Engineer: The target is secondary thiamine-phosphate synthase enzyme: MATHQDRIELSTDGHRDMHDLTASVTEVVRASGIDAGLVHVHNVGSTGAVGTIEFEPGLQQDLPEQLDALFPPEETYAHEQRWHDGNGHSHLQATTLSPSITVPVGDGAPILGTWQQIFHLECDVKPRERTVVVTVRGD

The starting minibinder is: GISPRARRKVARLLRIIRRLERTPPREKERRKALLRRGYRILYRYRVENPRAFRESRRAVVEGLDAAREANERGQ

The predicted pose of the binder on its target:
Amino acid sequence: MATHQDRIELSTDGHRDMHDLTASVTEVVRASGIDAGLVHVHNVGSTGAVGTIEFEPGLQQDLPEQLDALFPPEETYAHEQRWHDGNGHSHLQATTLSPSITVPVGDGAPILGTWQQIFHLECDVKPRERTVVVTVRGD
Amino acid sequence: GISPRARRKVARLLRIIRRLERTPPREKERRKALLRRGYRILYRYRVENPRAFRESRRAVVEGLDAAREANERGQ
Repeated sequence: MATHQDRIELSTDGHRDMHDLTASVTEVVRASGIDAGLVHVHNVGSTGAVGTIEFEPGLQQDLPEQLDALFPPEETYAHEQRWHDGNGHSHLQATTLSPSITVPVGDGAPILGTWQQIFHLECDVKPRERTVVVTVRGD
Repeated sequence: GISPRARRKVARLLRIIRRLERTPPREKERRKALLRRGYRILYRYRVENPRAFRESRRAVVEGLDAAREANERGQ
């Protein structure tokens, strides 16, 4: 049982900007030398999310629109009453999606469907520099 | 230059921003509807025209953000 950890750095444009992390995560798994196990992918921060999606332009429009339906940026949140930072919706969106996922590893790669990519979602309103921690554990 | 489709998206966003500037803060539901429409157009614009989006980001994103911040203060 071995553990390998690396980091992906990315720049986001704020406002539900999406990035496909699949190639980067796959490379971390390959570099680890681990053939079978798990890969954990984690955004450092409370306003960024990680998950899987079919990474195509339609869903890149739909996901932000649906998150804003659930947690509208134009509404007032208790968080903003205390901190006055205008991003209560950003925290709720990121928490609801989760800042991290675990994907199985087999044959030295994440086990993903043909139409399944690992995404990062920027839930904050400002452009950000984000660190994504990738941890591979297995044999 | 910016494509005709990108120019239309920018024009729509700027019209929404101007309407927000003219809408009194006490008309909260009207302001919320305009903001929601603006963000929806913004997401579509970024996906469809990412290069044009980056070139116009200051005008359209900062305009919507300023209007949203004003709406929060006017509650």

Analyst: All structures and binding effects here are computed, not measured.

Engineer: Binder R37 has no steady contact, and E72 sits near the target's E80. What would you expect from R37→E with E72→F?

Analyst: Probably stronger binding, so this mutant becomes the baseline. F72 packs against E80, while E37 makes no steady contact. Relieving charge repulsion may help, though neither mutation is tested alone.

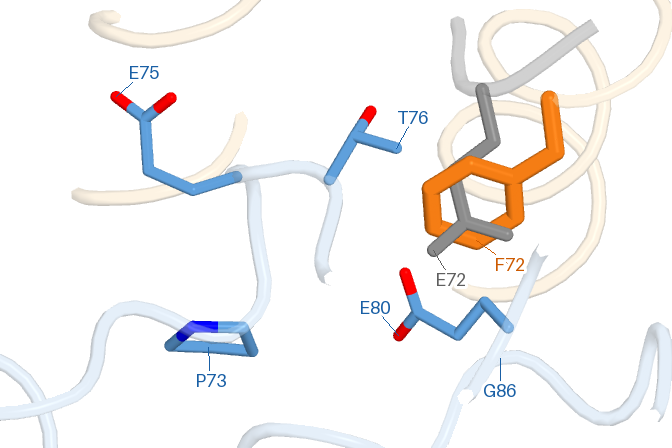
E72→F, old side chain gray and new orange, with target residues including E80 in blue. Only one of the repeated predictions is pictured each time, with dashes for its possible hydrogen bonds; the text goes by what most predictions agree on, which may be fewer bonds.

Engineer: Binder R57 touches target P127, and R68 hydrogen-bonds to the backbone of target P73 and G86. What do R57→K and R68→Y do?

Analyst: They greatly weaken predicted binding, leaving no reliable placement for the binder. Losing arginine's backbone bonds may contribute.

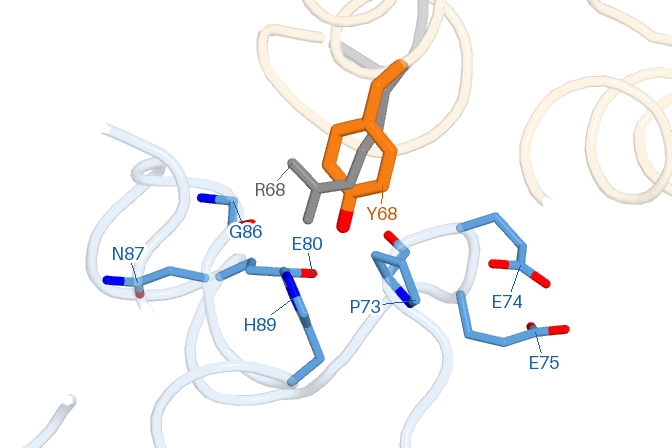
R68→Y overlaid on the earlier pose, near target P73 and G86.

Engineer: Neither I41 nor N71 steadily touches the target. Do I41→L and N71→H improve or worsen binding?

Analyst: They improve it in the prediction, and both join the baseline. L41 has no steady contact, but H71 grazes target E74, and binder F72 now packs there too. A closer fit against that loop may explain it.

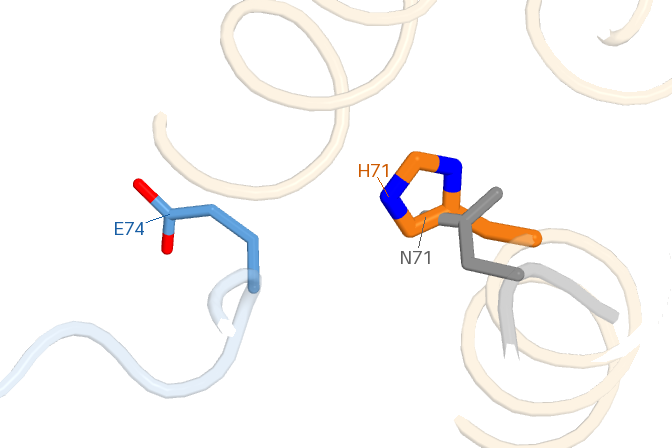
N71→H beside target E74.

Engineer: Binder Y39 lies against target H15 and P73, and R44 against target Q61. Briefly, what follows from Y39→M with R44→T?

Analyst: A large predicted decline. M39 keeps H15 but loses P73, and T44 hydrogen-bonds to Q61 while binder E48 stops doing so. Methionine may bridge the two loop residues less well than a ring.

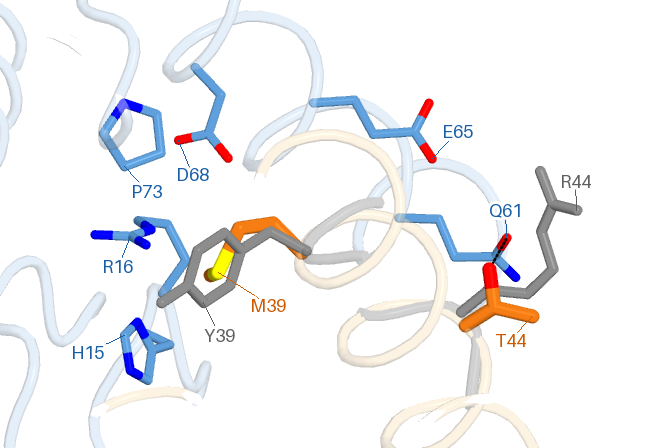
Y39→M and R44→T, with target H15, Q61 and P73.

Engineer: Binder R46 bonds to the target's G14–R16 backbone and pairs with its D17, while R68 holds target P73 and G86. What would you expect from R46→Y with R68→L?

Analyst: Probably much weaker binding, with no dependable pose. Neither replacement offers arginine's charge or array of hydrogen-bond donors, which these loops may need.

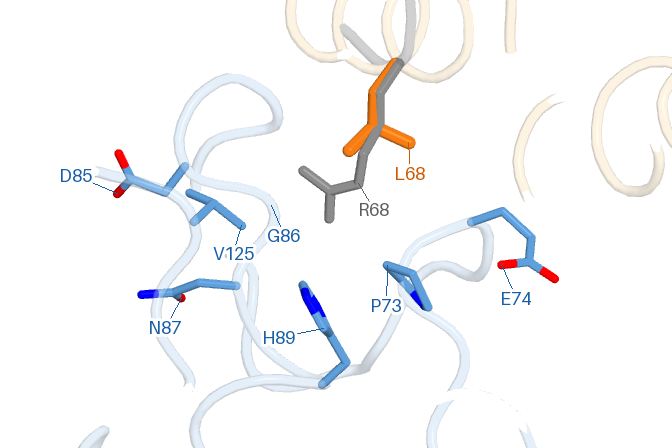
R68→L overlaid on the earlier pose, near target P73 and G86.

Engineer: Binder E21 has no steady contact, and F53 rests on target D13. What do E21→D and F53→S do?

Analyst: They greatly strengthen predicted binding, and both enter the baseline. Neither new residue steadily touches the target. Elsewhere, binder Y39 gains a hydrogen bond to target H15, L42 packs on that histidine, and Y43 shifts its packing from H15 to target R16. Binder R36 and R44 lose some packing. The interface may settle better, but the contacts don't clearly explain so large a gain.

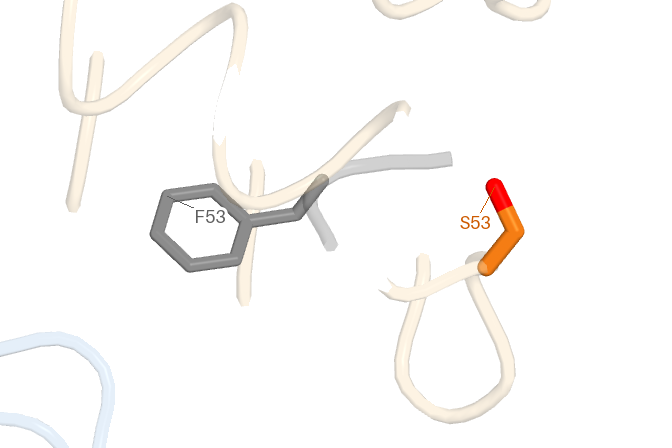
F53→S, with the old binder overlaid on the new pose.

Engineer: Binder Y39 now holds target H15 and P73, while V61 brushes target D13 and H15. Do Y39→R and V61→W help or hurt?

Analyst: They hurt predicted binding badly, and no trustworthy pose emerges. Arginine may substitute poorly for the ring, or tryptophan may crowd the loop.

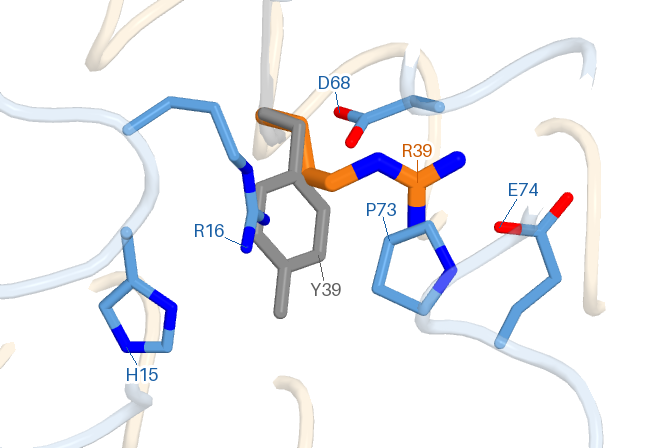
Y39→R overlaid on the earlier pose, near target H15 and P73.

Engineer: Binder R36 forms a salt bridge with target E74, and R68 touches target H15 and bonds to G86. How would you sum up R36→M with R68→K?

Analyst: A steep predicted decline, with the binder's position uncertain. Methionine cannot form the salt bridge, and lysine may keep the charge without the right bonding geometry.

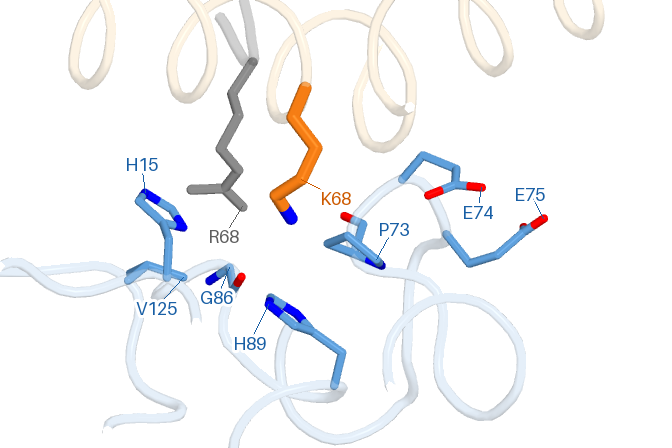
R68→K overlaid on the earlier pose, near target H15 and G86.

Engineer: Binder L64 and R68 both pack against target H15. What would you expect from L64→Y with R68→P?

Analyst: Probably far weaker binding. No convincing complex appears. Proline may disrupt the binder's third helix, and tyrosine may be too bulky beside H15.

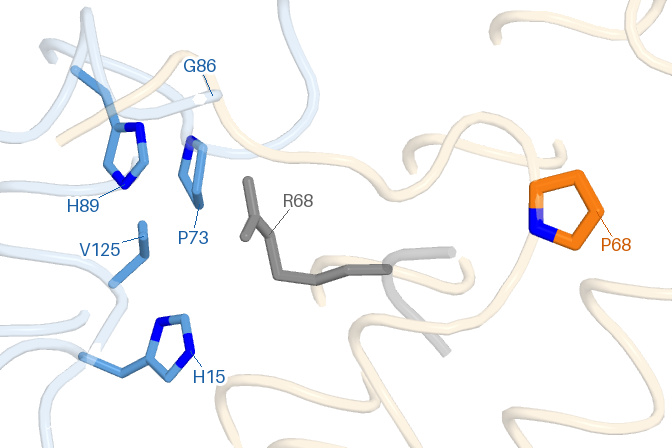
R68→P overlaid on the earlier pose, near target H15 and G86.

Engineer: What do Y39→V and R68→S do, given that the old residues hydrogen-bond to target H15 and G86, respectively?

Analyst: They weaken predicted binding, though a pose survives. V39 only skims target D68 and P73, S68 has no steady contact, and binder R40 leaves target E65. Both replacements seem too short to reach the old partners.

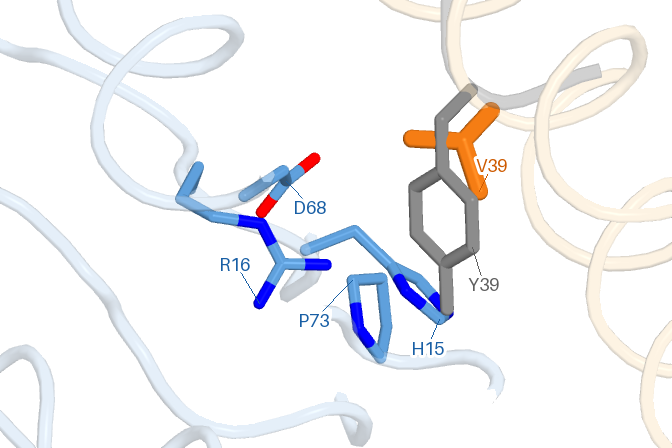
Y39→V with target H15, R16, D68 and P73.

Engineer: Binder R36 pairs with target E74, while Y43 hydrogen-bonds to target R16 and D68 and lies against P64 and E65. Do R36→Y and Y43→R improve or worsen binding?

Analyst: They worsen it sharply in the prediction, leaving no credible pose. The salt bridge is forfeited, and R43 may be repelled by target R16.

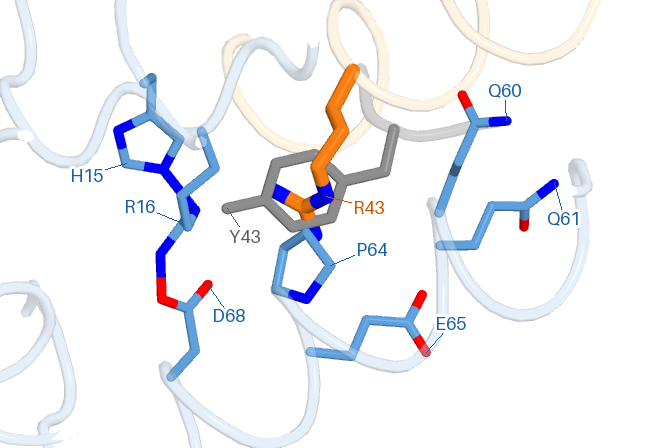
Y43→R with target R16, P64, E65 and D68.

Engineer: Binder R46 grips target G14, H15 and D17, and R68 reaches target H15 and G86. What is your short verdict on R46→N with R68→S?

Analyst: A large predicted decline, without a reliable placement. An earlier mutant with S68 retains a pose, which suggests that shortening R46 matters here.

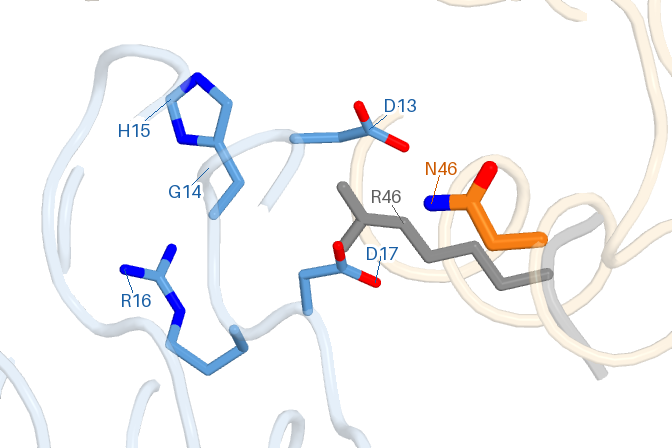
R46→N overlaid on the earlier pose, near target G14, H15 and D17.

Engineer: Binder R46 pairs with target D17, while R58 pairs with target D13 and touches P127. What would you expect from R46→L with R58→L?

Analyst: Probably much weaker binding, and the pose is unresolved. Leucine cannot form either salt bridge, so it likely suits this acidic stretch poorly.

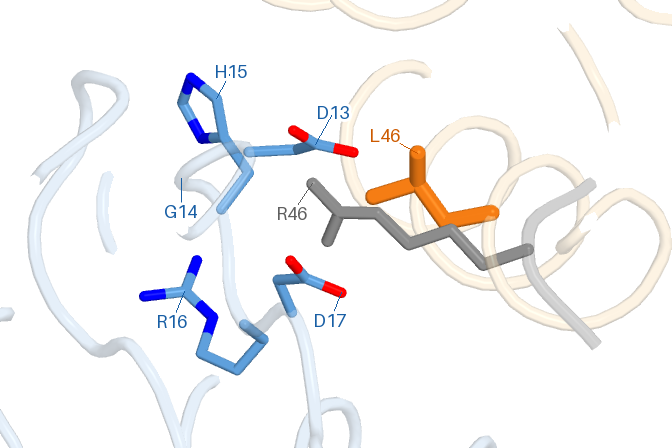
R46→L with target D13 through D17.

Engineer: Binder R54 grazes target S11, and R57 forms a salt bridge with target D13. What do R54→K and R57→A do?

Analyst: They greatly weaken predicted binding. K54 takes over the bridge, and A57 only brushes D13. Despite new packing elsewhere, binder L42, L64 and D65 lose contacts with target H15, which may account for the drop.

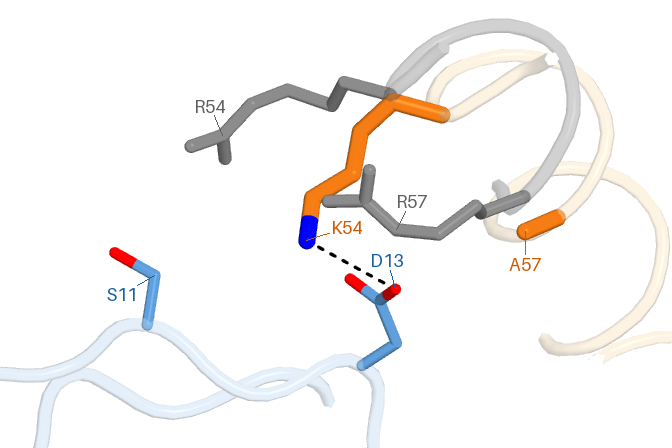
R54→K and R57→A with target S11 and D13.

Engineer: Binder R46 bonds to the backbone of target H15, and L64 packs on that residue. Do R46→L and L64→Y help or hurt?

Analyst: They hurt severely in the prediction, with no clear binding position. Lost hydrogen bonds and added bulk could each disturb the fit around H15.

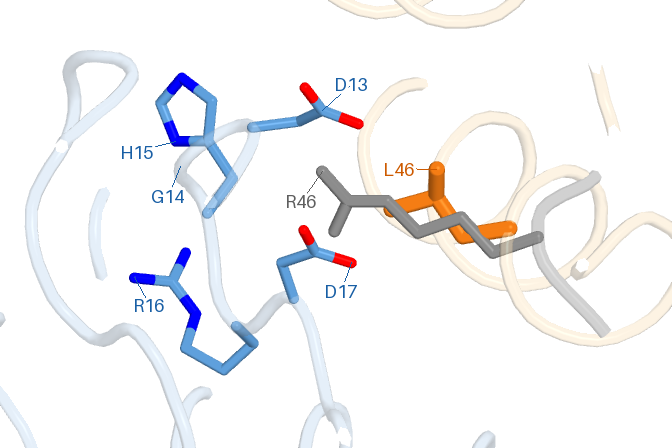
R46→L overlaid on the earlier pose, near target G14, H15 and D17.

Engineer: Binder L42 and L64 both rest against target H15. What comes of L42→N with L64→T?

Analyst: A large predicted decline. Both replacements scarcely reach H15. Binder R58 gains a backbone bond to target T12, but D65 and R68 lose their hydrogen bonds to target H15 and G86. The leucines probably supply a nonpolar seat that smaller, polar residues cannot.

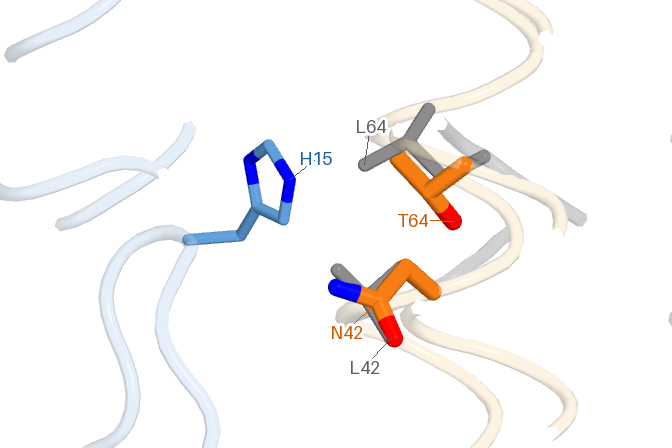
L42→N and L64→T with target H15.

Engineer: Which design comes out best overall?

Analyst: The baseline carrying E21→D, R37→E, I41→L, F53→S, N71→H and E72→F, predicted to bind far better than the start: GISPRARRKVARLLRIIRRLDRTPPREKERRKALLREGYRLLYRYRVENPRASRESRRAVVEGLDAAREAHFRGQ

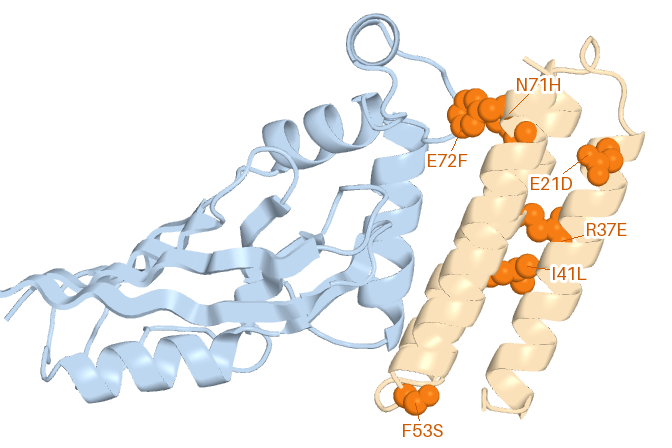
The final complex, target pale blue and binder pale orange, with changed side chains as orange spheres.

Engineer: What does this target want from a binder?

Analyst: The predictions favor surrounding target H15 with binder Y39, leucines at 42 and 64, and a hydrogen-bonding D65. They favor arginines at binder positions 46 and 68 for the target's loop backbones, and Y43 and a nonpolar V47 against its P57–D68 stretch. Positive side chains at binder positions 32 and 36 meet target E75 and E74, and those at 57 and 58 meet target D13. Rings at binder positions 71 and 72 pack on E74.

Because the mutations come in pairs, individual roles remain inferences. Still, the predictions argue against placing an acid beside target E80, replacing the binder's interface tyrosines or backbone-binding arginines, putting proline in its third helix, or swapping the leucines around target H15 for bulky or polar residues.